# Mutating a nanobody against a cation transport ATPase

An arginine near the end of a helix marked this site on a cation transport ATPase from Eubacteriales, offering a binder a positive charge, a long side chain and an accessible backbone. Beside it, a second helix mixed small hydrophobic residues with acidic ones.

Target sequence, possibly a single domain: MYQTTVNIEGMACGMCESHINDAIRRAFPAAKKVSSSRRKKTSVFYTEEPVDPSDIQAVIEASGYHYLSSETACCEKKKGLFRRS

Starting nanobody: DVQLVESGGGLVNPGGSLRLSCAASGRTSAIFAIGWFRQAPGKEREFVVAIRKDRILGDAVSLEGRFTISRDNAKNTVYLQINSLRPEDTAVYYCASGIPYGGSDTLDEDDVNYWGQGTLVTVSS

Co-folded model of the target and the binder:
């Protein structure tokens, strides 16, 4: 399971969190535990396979918000296990 | 803001072919799936075909394989090749960009974020 955190600018209103959550669920139907925080300026979701950042960017931008970046991590959260940190 | 501009429409004989182009400009990072709708006289606008990365959305059986979509990412342009044209293909063809709902193989009109102005294709009878 992979955790993706998306950094987003432009969540100015109370409805923005729900709007982004719905857009993510619509575009990525395998996404679980989709949540967005206006205060943290992030969205977080979980998938069995990593999602291409360019797809994430398109969904956020098409919804009317500004995509800044995203980070994806394995659900185990181990340091220095097999690969790069 | 995304702008979509269609070209390539015109008058064609039955059995002929046309290639429609859709040039995208502006905030193209907002484009997820891009493709084509059409509206025949007196009919509702209907989805034809779209492309998302390397995946094609649309019902090829209902179109009998006569419509082929392709993309040139360097030019931000999507093409629709229409072969074996029939009088019933007469319509205004619209370029559209949107996000397919729930893993759908089609793009609903309500899910379209950006529309082009349309280009007319007329197949003589």
């Amino acid at each position: 399971m992979y955790q993706t955190t998306v950094n987003i600018e432009g969540m100015a209103c109370g409805m923005c969190e729900s709007h982004i959550n719905d857009a993510i669920r619509r575009a990525f139907p395998a996404a679980k535990k989709v949540s967005s925080s206006r205060r943290k300026k992030t969205s977080v979701f979980y998938t069995e396979e990593p999602v291409d950042p360019s797809d994430i960017q398109a969904v956020i931008e098409a919804s009317g918000y500004h995509y800044l970046s995203s980070e994806t991590a394995c659900c185990e959260k181990k340091k220095g296990l097999f690969r790069r940190s | 803001d995304v702008q979509l501009v269609e070209s390539g429409g015109g008058l064609v004989n039955p059995g002929g072919s046309l290639r429609l182009s859709c040039a995208a400009s502006g905030r193209t990072s907002a484009i997820f799936a891009i493709g084509w709708f059409r509206q025949a006289p007196g009919k509702e606008r209907e989805f034809v075909v779209a492309i998302r990365k390397d995946r094609i959305l649309g019902d090829a059986v209902s179109l009998e394989g006569r419509f082929t979509i392709s993309r040139d990412n360097a030019k931000n342009t999507v093409y629709l090749q229409i072969n074996s044209l029939r009088p019933e293909d007469t319509a205004v063809y619209y370029c559209a960009s949107g996000i397919p709902y729930g893993g759908s193989d089609t793009l609903d009109e309500d899910d379209v974020n950006y529309w082009g102005q349309g280009t007319l294709v007329t197949v003589s009878s």

All structures and binding outcomes here were computed rather than measured. Residues are numbered sequentially along each chain, without an antibody numbering scheme.

At the start, the binder's CDR3 loop met that arginine, target R26, through Y101 and G102. Binder F32 in CDR1 and I99 in CDR3 covered a hydrophobic patch around target V59. Binder R27 in CDR1 paired with target E61, while R52 and K53 in CDR2 faced the target's acidic D52 and D55. Each variant was made from the best design so far, called the parent.

1. The S29R, F32Y, I99E, P100A variant was predicted to bind far less avidly than the parent. Binder F32 had rested on target D55, A58 and V59, and I99 on target A27 and V59, but the variant had no reliable pose. Adding a hydroxyl and a charge to this greasy patch may have hurt, though no mutation was tested alone.

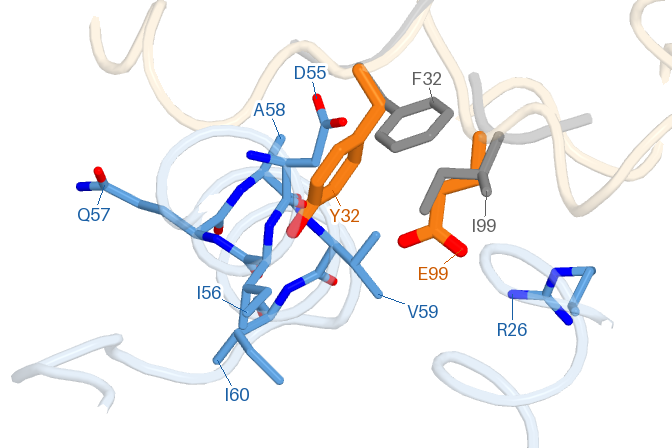
F32Y and I99E overlaid on the parent's pose, with old side chains gray, new ones orange and target residues, including D55, A58 and V59, blue. Dashes in these pictures mark polar contacts in a single prediction; the discussion ignores those that don't recur across predictions.

2. The binder with F32I and Y101F fell far short of the parent in predicted binding. It could not be placed confidently on the target. Isoleucine removed the flat ring lying over target A58 and V59, a plausible cost, although the binder's Y101, which leaned on target R26, lost its hydroxyl too.

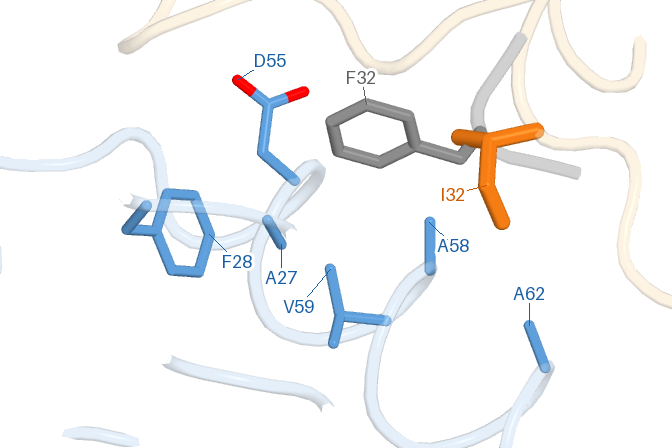
F32I with target A27, F28, A58 and V59.

3. Together, A30T, I99L, Y101E and Y114L were a large loss for computed binding. Binder A30 had sat against target E61 and A62, which Y114 only grazed. No dependable pose emerged, so reshaping I99 and removing the ring beside target R26 remained only candidate explanations.

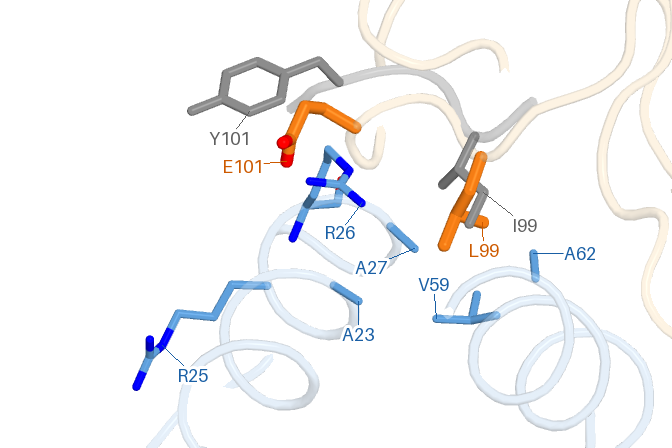
I99L and Y101E on the parent's pose, near target R26, A27 and V59.

4. Next came the binder carrying A30H, I99L, Y101F and G102D, which was predicted to underperform the parent by a wide margin. Binder G102 had made a backbone-to-backbone hydrogen bond with target R26. Glycine allows conformations that other residues resist, so aspartate may have strained that link, but the variant's placement was too uncertain to tell.

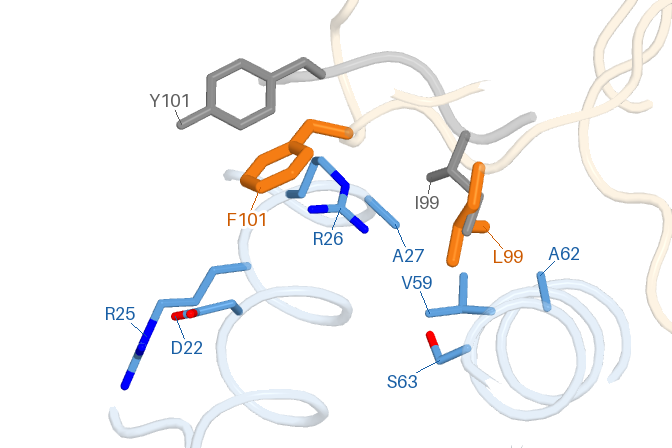
I99L and Y101F on the parent's pose, with target R26, A27, V59 and A62.

5. The R27L, A30G variant was expected to bind much more weakly than the parent. Binder R27 had held target E61 through packing, a salt bridge and a hydrogen bond to its backbone. A leucine side chain can make neither polar interaction, and glycine removed the methyl group touching target E61 and A62. Either could explain why no clear pose remained.

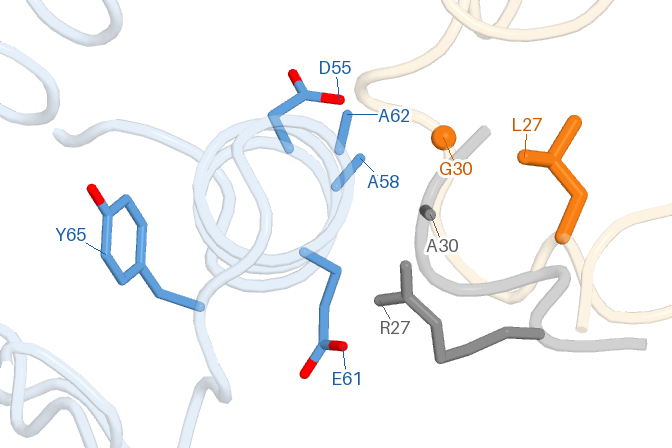
R27L and A30G on the parent's pose, beside target E61 and A62.

6. The binder with G102F and Y114E trailed the parent badly in modelled binding. It had no convincing pose. A bulky ring may have disturbed the backbone bond to target R26, while the new glutamate may have been repelled by target E61, which binder Y114 had brushed.

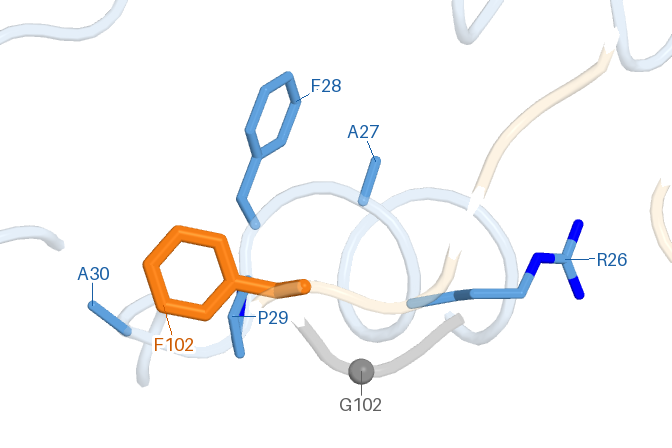
G102F on the parent's pose, near target R26, A27, F28 and P29.

7. K53R, L57I, T106S and L107F were a gain for predicted binding, and this variant became the parent. Binder R53 kept lysine's salt bridges to target D52 and D55, packed against both and hydrogen-bonded to target S54. Elsewhere, binder F32 reached target A27 and F28, and I99 gained a backbone hydrogen bond to target R26. Arginine's broad charged tip plausibly suited the paired aspartates, though the other mutations, which made no lasting contact, could have helped indirectly.

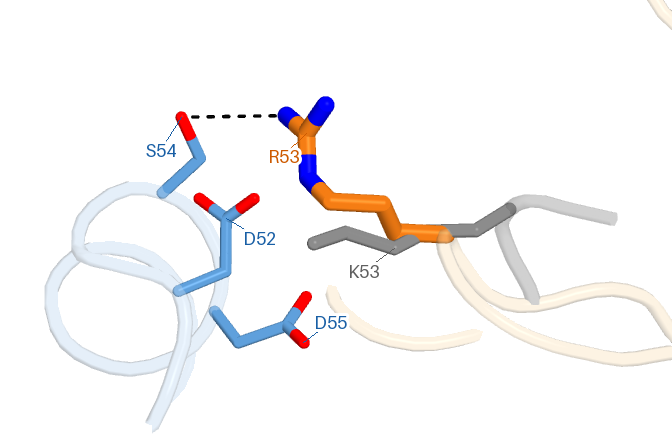
K53R with target D52, S54 and D55.

8. The binder carrying S29A, A30D, I99E and G102M was computed to bind far worse than its new parent. No trustworthy pose was found. Acids replaced binder A30, next to target E61, and I99, over target A27, V59 and A62, suggesting both charge repulsion and a penalty for burying charge.

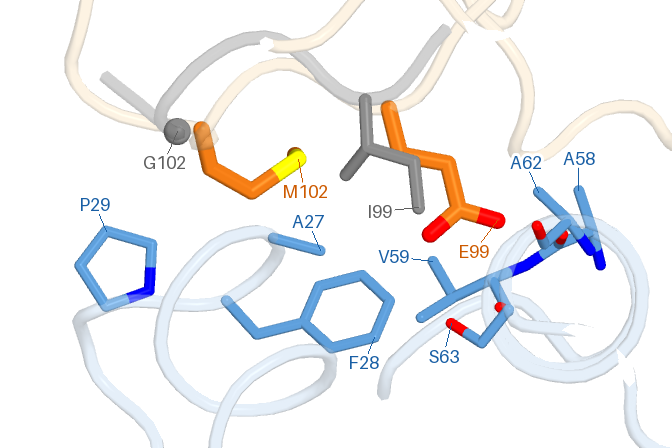
I99E and G102M on the parent's pose, with target A27, P29, V59 and A62.

9. The G103D, D105S variant was predicted to bind more avidly than the parent, and both mutations were carried forward. Neither CDR3 position had touched the target steadily, and afterwards binder D103 only skimmed target P29. Binder D111, however, now packed against target R26. Moving a negative charge along the loop may have resettled it, but the mutated residues' own contacts did not explain the gain.

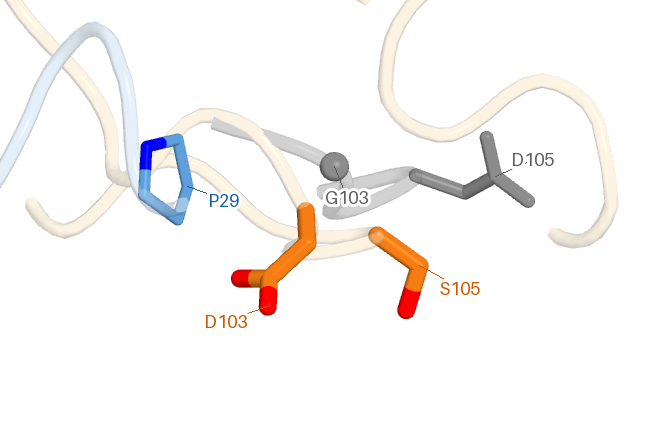
G103D and D105S with target P29.

10. The binder with S29K, I31W, R53H and D103M greatly underperformed the parent in predicted binding. Its position on the target was unresolved. Histidine, shorter and mostly neutral, probably could not sustain the salt bridges to target D52 and D55, and tryptophan added bulk where binder I31 had just reached target A58.

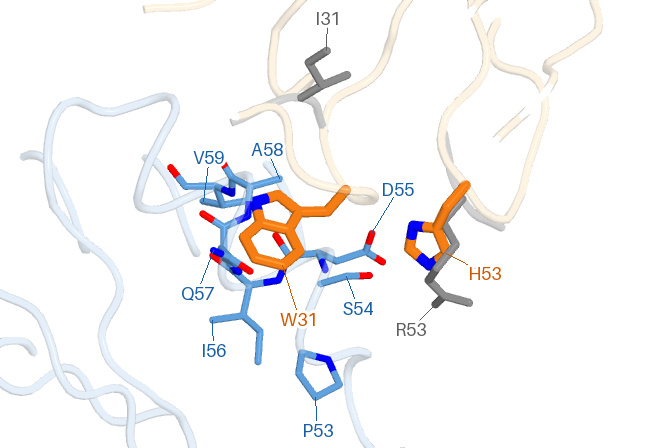
I31W and R53H on the parent's pose, near target S54, D55 and A58.

11. I99F with G102L was a heavy loss for computed binding. Both original residues had hydrogen-bonded to target R26 through their backbones, and binder I99 had nestled among target R26, A27, V59 and A62. Larger side chains may have pushed this close-fitting loop away, though there was no reliable pose to confirm it.

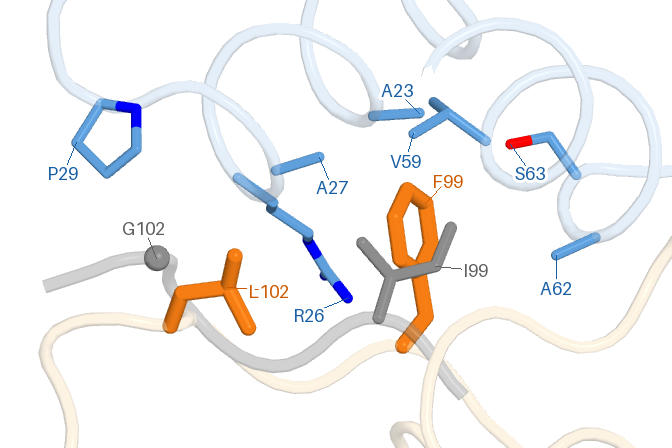
I99F and G102L with target R26, A27, V59 and A62.

12. Then came the binder carrying R27F, A30I, D103I and N113F, which was expected to bind far more weakly than the parent. It could not be positioned with confidence. All four mutations added hydrophobic bulk, and losing the binder's salt bridge to target E61 was one likely cost, as with R27L.

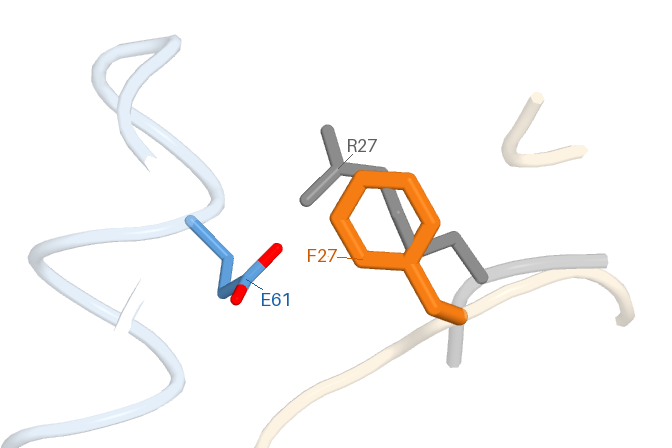
R27F on the parent's pose, beside target E61.

13. The I99F, Y101F, D103G, N113D variant was predicted to bind much less avidly than the parent. No settled pose emerged. A ring again replaced binder I99 against target A27, V59 and A62, hinting at a poor fit, but changes beside target R26, P29 and A62 clouded the cause.

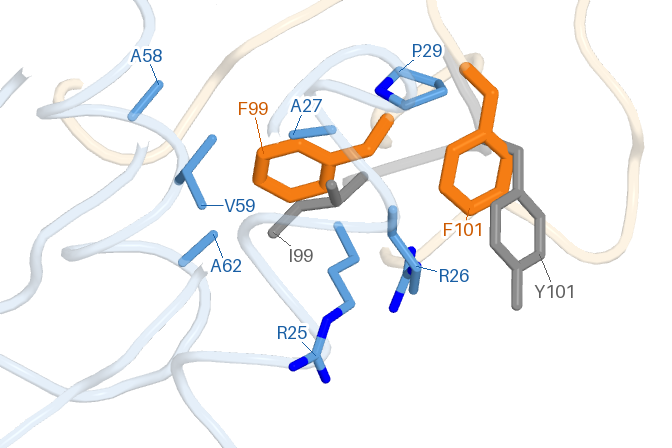
I99F and Y101F with target R26, A27, V59 and A62.

14. The binder with F32W and P100F lagged far behind the parent in modelled binding. Binder F32 had fitted among target A27, F28, D55, A58 and V59, while P100 lightly touched target R26 and A27. The variant lacked a credible pose, perhaps because tryptophan was too large or because CDR3 needed proline's rigidity.

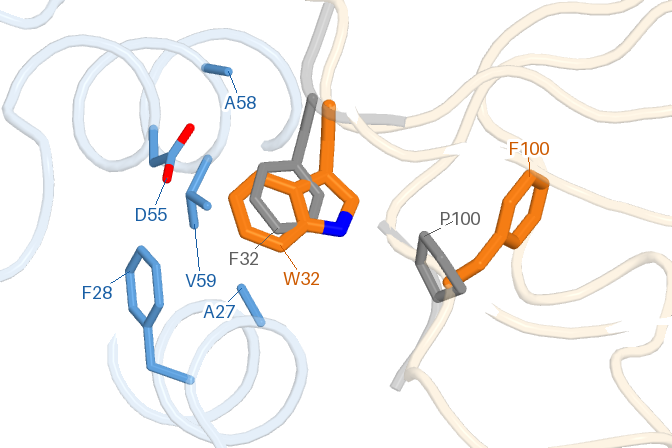
F32W and P100F with target A27, F28, A58 and V59.

15. A30S with S106A was a large loss for predicted binding. Binder S30 still lay against target E61, and position 106 made no steady contact either way, but binder R27 stopped packing on E61. The new hydroxyl may have unsettled that corner, although so small a change in contacts hardly explained the size of the drop.

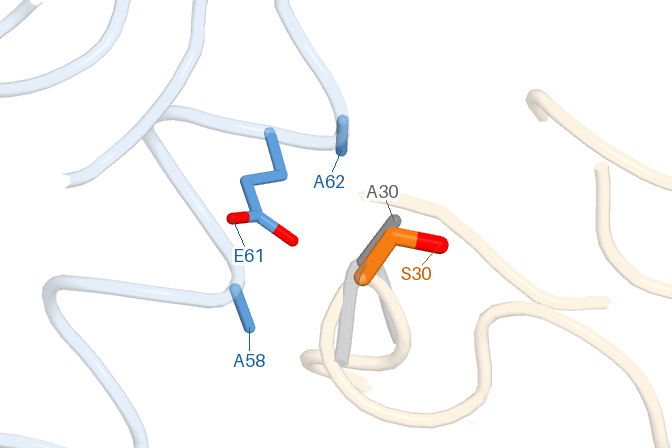
A30S with target A58, E61 and A62.

16. The binder carrying D111Y and Y114R roughly matched the parent in computed binding, and the parent was kept. Binder Y111 still packed against target R26 but gave up aspartate's salt bridge. Position 114 lost its faint contact with target E61 and A62, and binder R27 lost its packing and hydrogen bond with E61. The contacts did not reveal why these losses were tolerated.

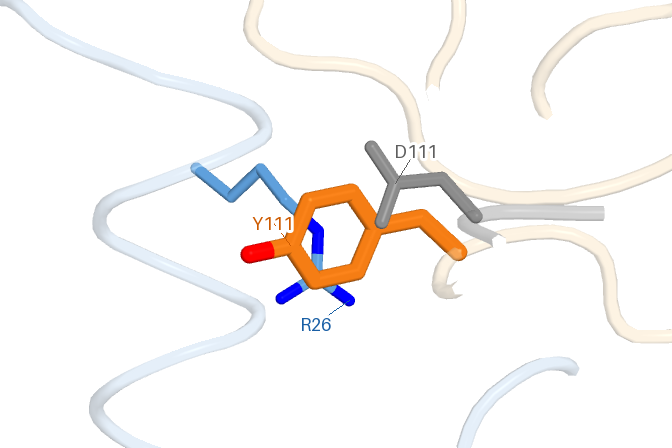
D111Y with target R26.

17. The I31F, F32M variant was expected to bind far less tightly than the parent. Its placement was uncertain. Flexible methionine may have been a poor substitute for the ring against target F28 and V59, though the added bulk at binder position 31, near target A58, could also have mattered.

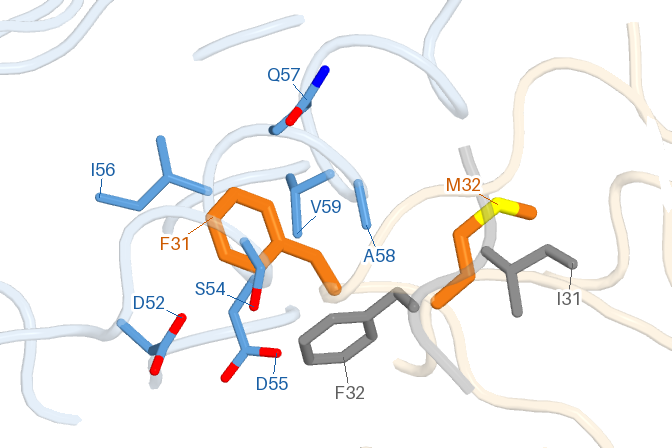
F32M and I31F on the parent's pose, near target D55, A58 and V59.

18. The binder with R27H, A30S, F32Y and D103G was predicted to underperform the parent severely. Binder H27 touched and hydrogen-bonded to target E61 without a salt bridge, and Y32 no longer reached target A27. Binder I99 and D111 both stopped packing on target R26. New contacts from binder S30 to target A62 and from Y101 to target P29 apparently did not compensate.

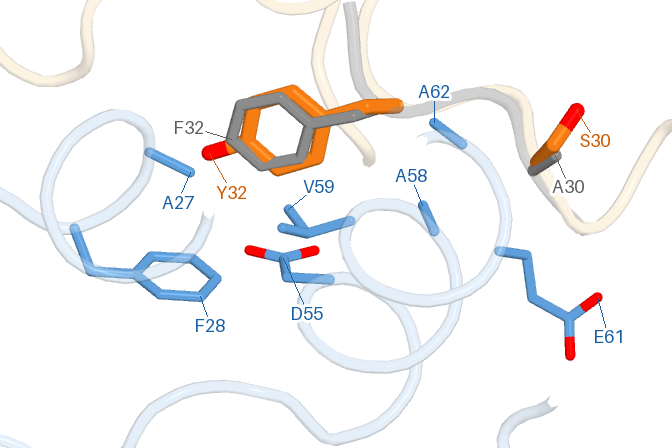
F32Y and A30S with target A27, F28, V59, E61 and A62.

The best design overall was variant 9, which carried K53R, L57I, G103D, D105S, T106S and L107F. Its predicted binding was far better than the starting nanobody's, and its interface was modelled with moderate confidence.

Final sequence: DVQLVESGGGLVNPGGSLRLSCAASGRTSAIFAIGWFRQAPGKEREFVVAIRRDRIIGDAVSLEGRFTISRDNAKNTVYLQINSLRPEDTAVYYCASGIPYGDSSSFDEDDVNYWGQGTLVTVSS

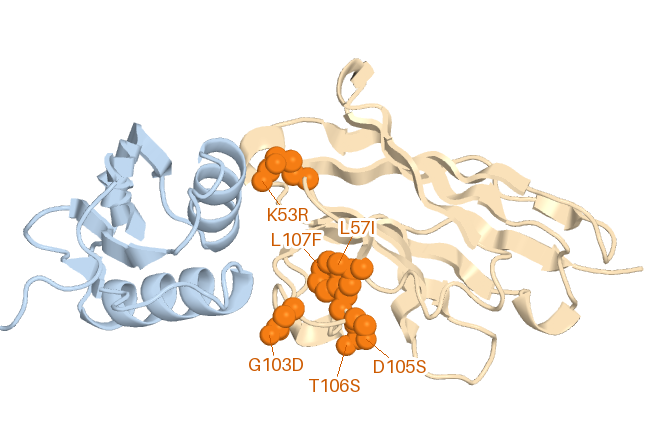
The final complex, with the target pale blue, the binder pale orange and side chains that differ from the start as orange spheres.

For this target, the predictions favored a closely fitted hydrophobic center: phenylalanine at binder position 32 over target A27, F28, A58 and V59, and isoleucine at 99 over target A27, V59 and A62. Around it they favored long, positive side chains, with binder R27 on target E61 and binder R53 on target D52 and D55, plus a small alanine at binder position 30. Target R26 was held by the backbones of binder I99 and G102, the ring of Y101 and a salt bridge from D111, although tyrosine was tolerated at 111 alongside Y114R.

The predictions argued against adding charge, polarity or bulk to the center, removing the positive charges at binder positions 27 and 53, or giving G102 a side chain. Every variant that altered binder position 27, 30, 32, 99, 101 or 102 fared far worse, though always with other mutations present, so none was shown to be essential alone. The predicted gains came from leaving those residues intact while changing the rim of the interface and nearby loop positions.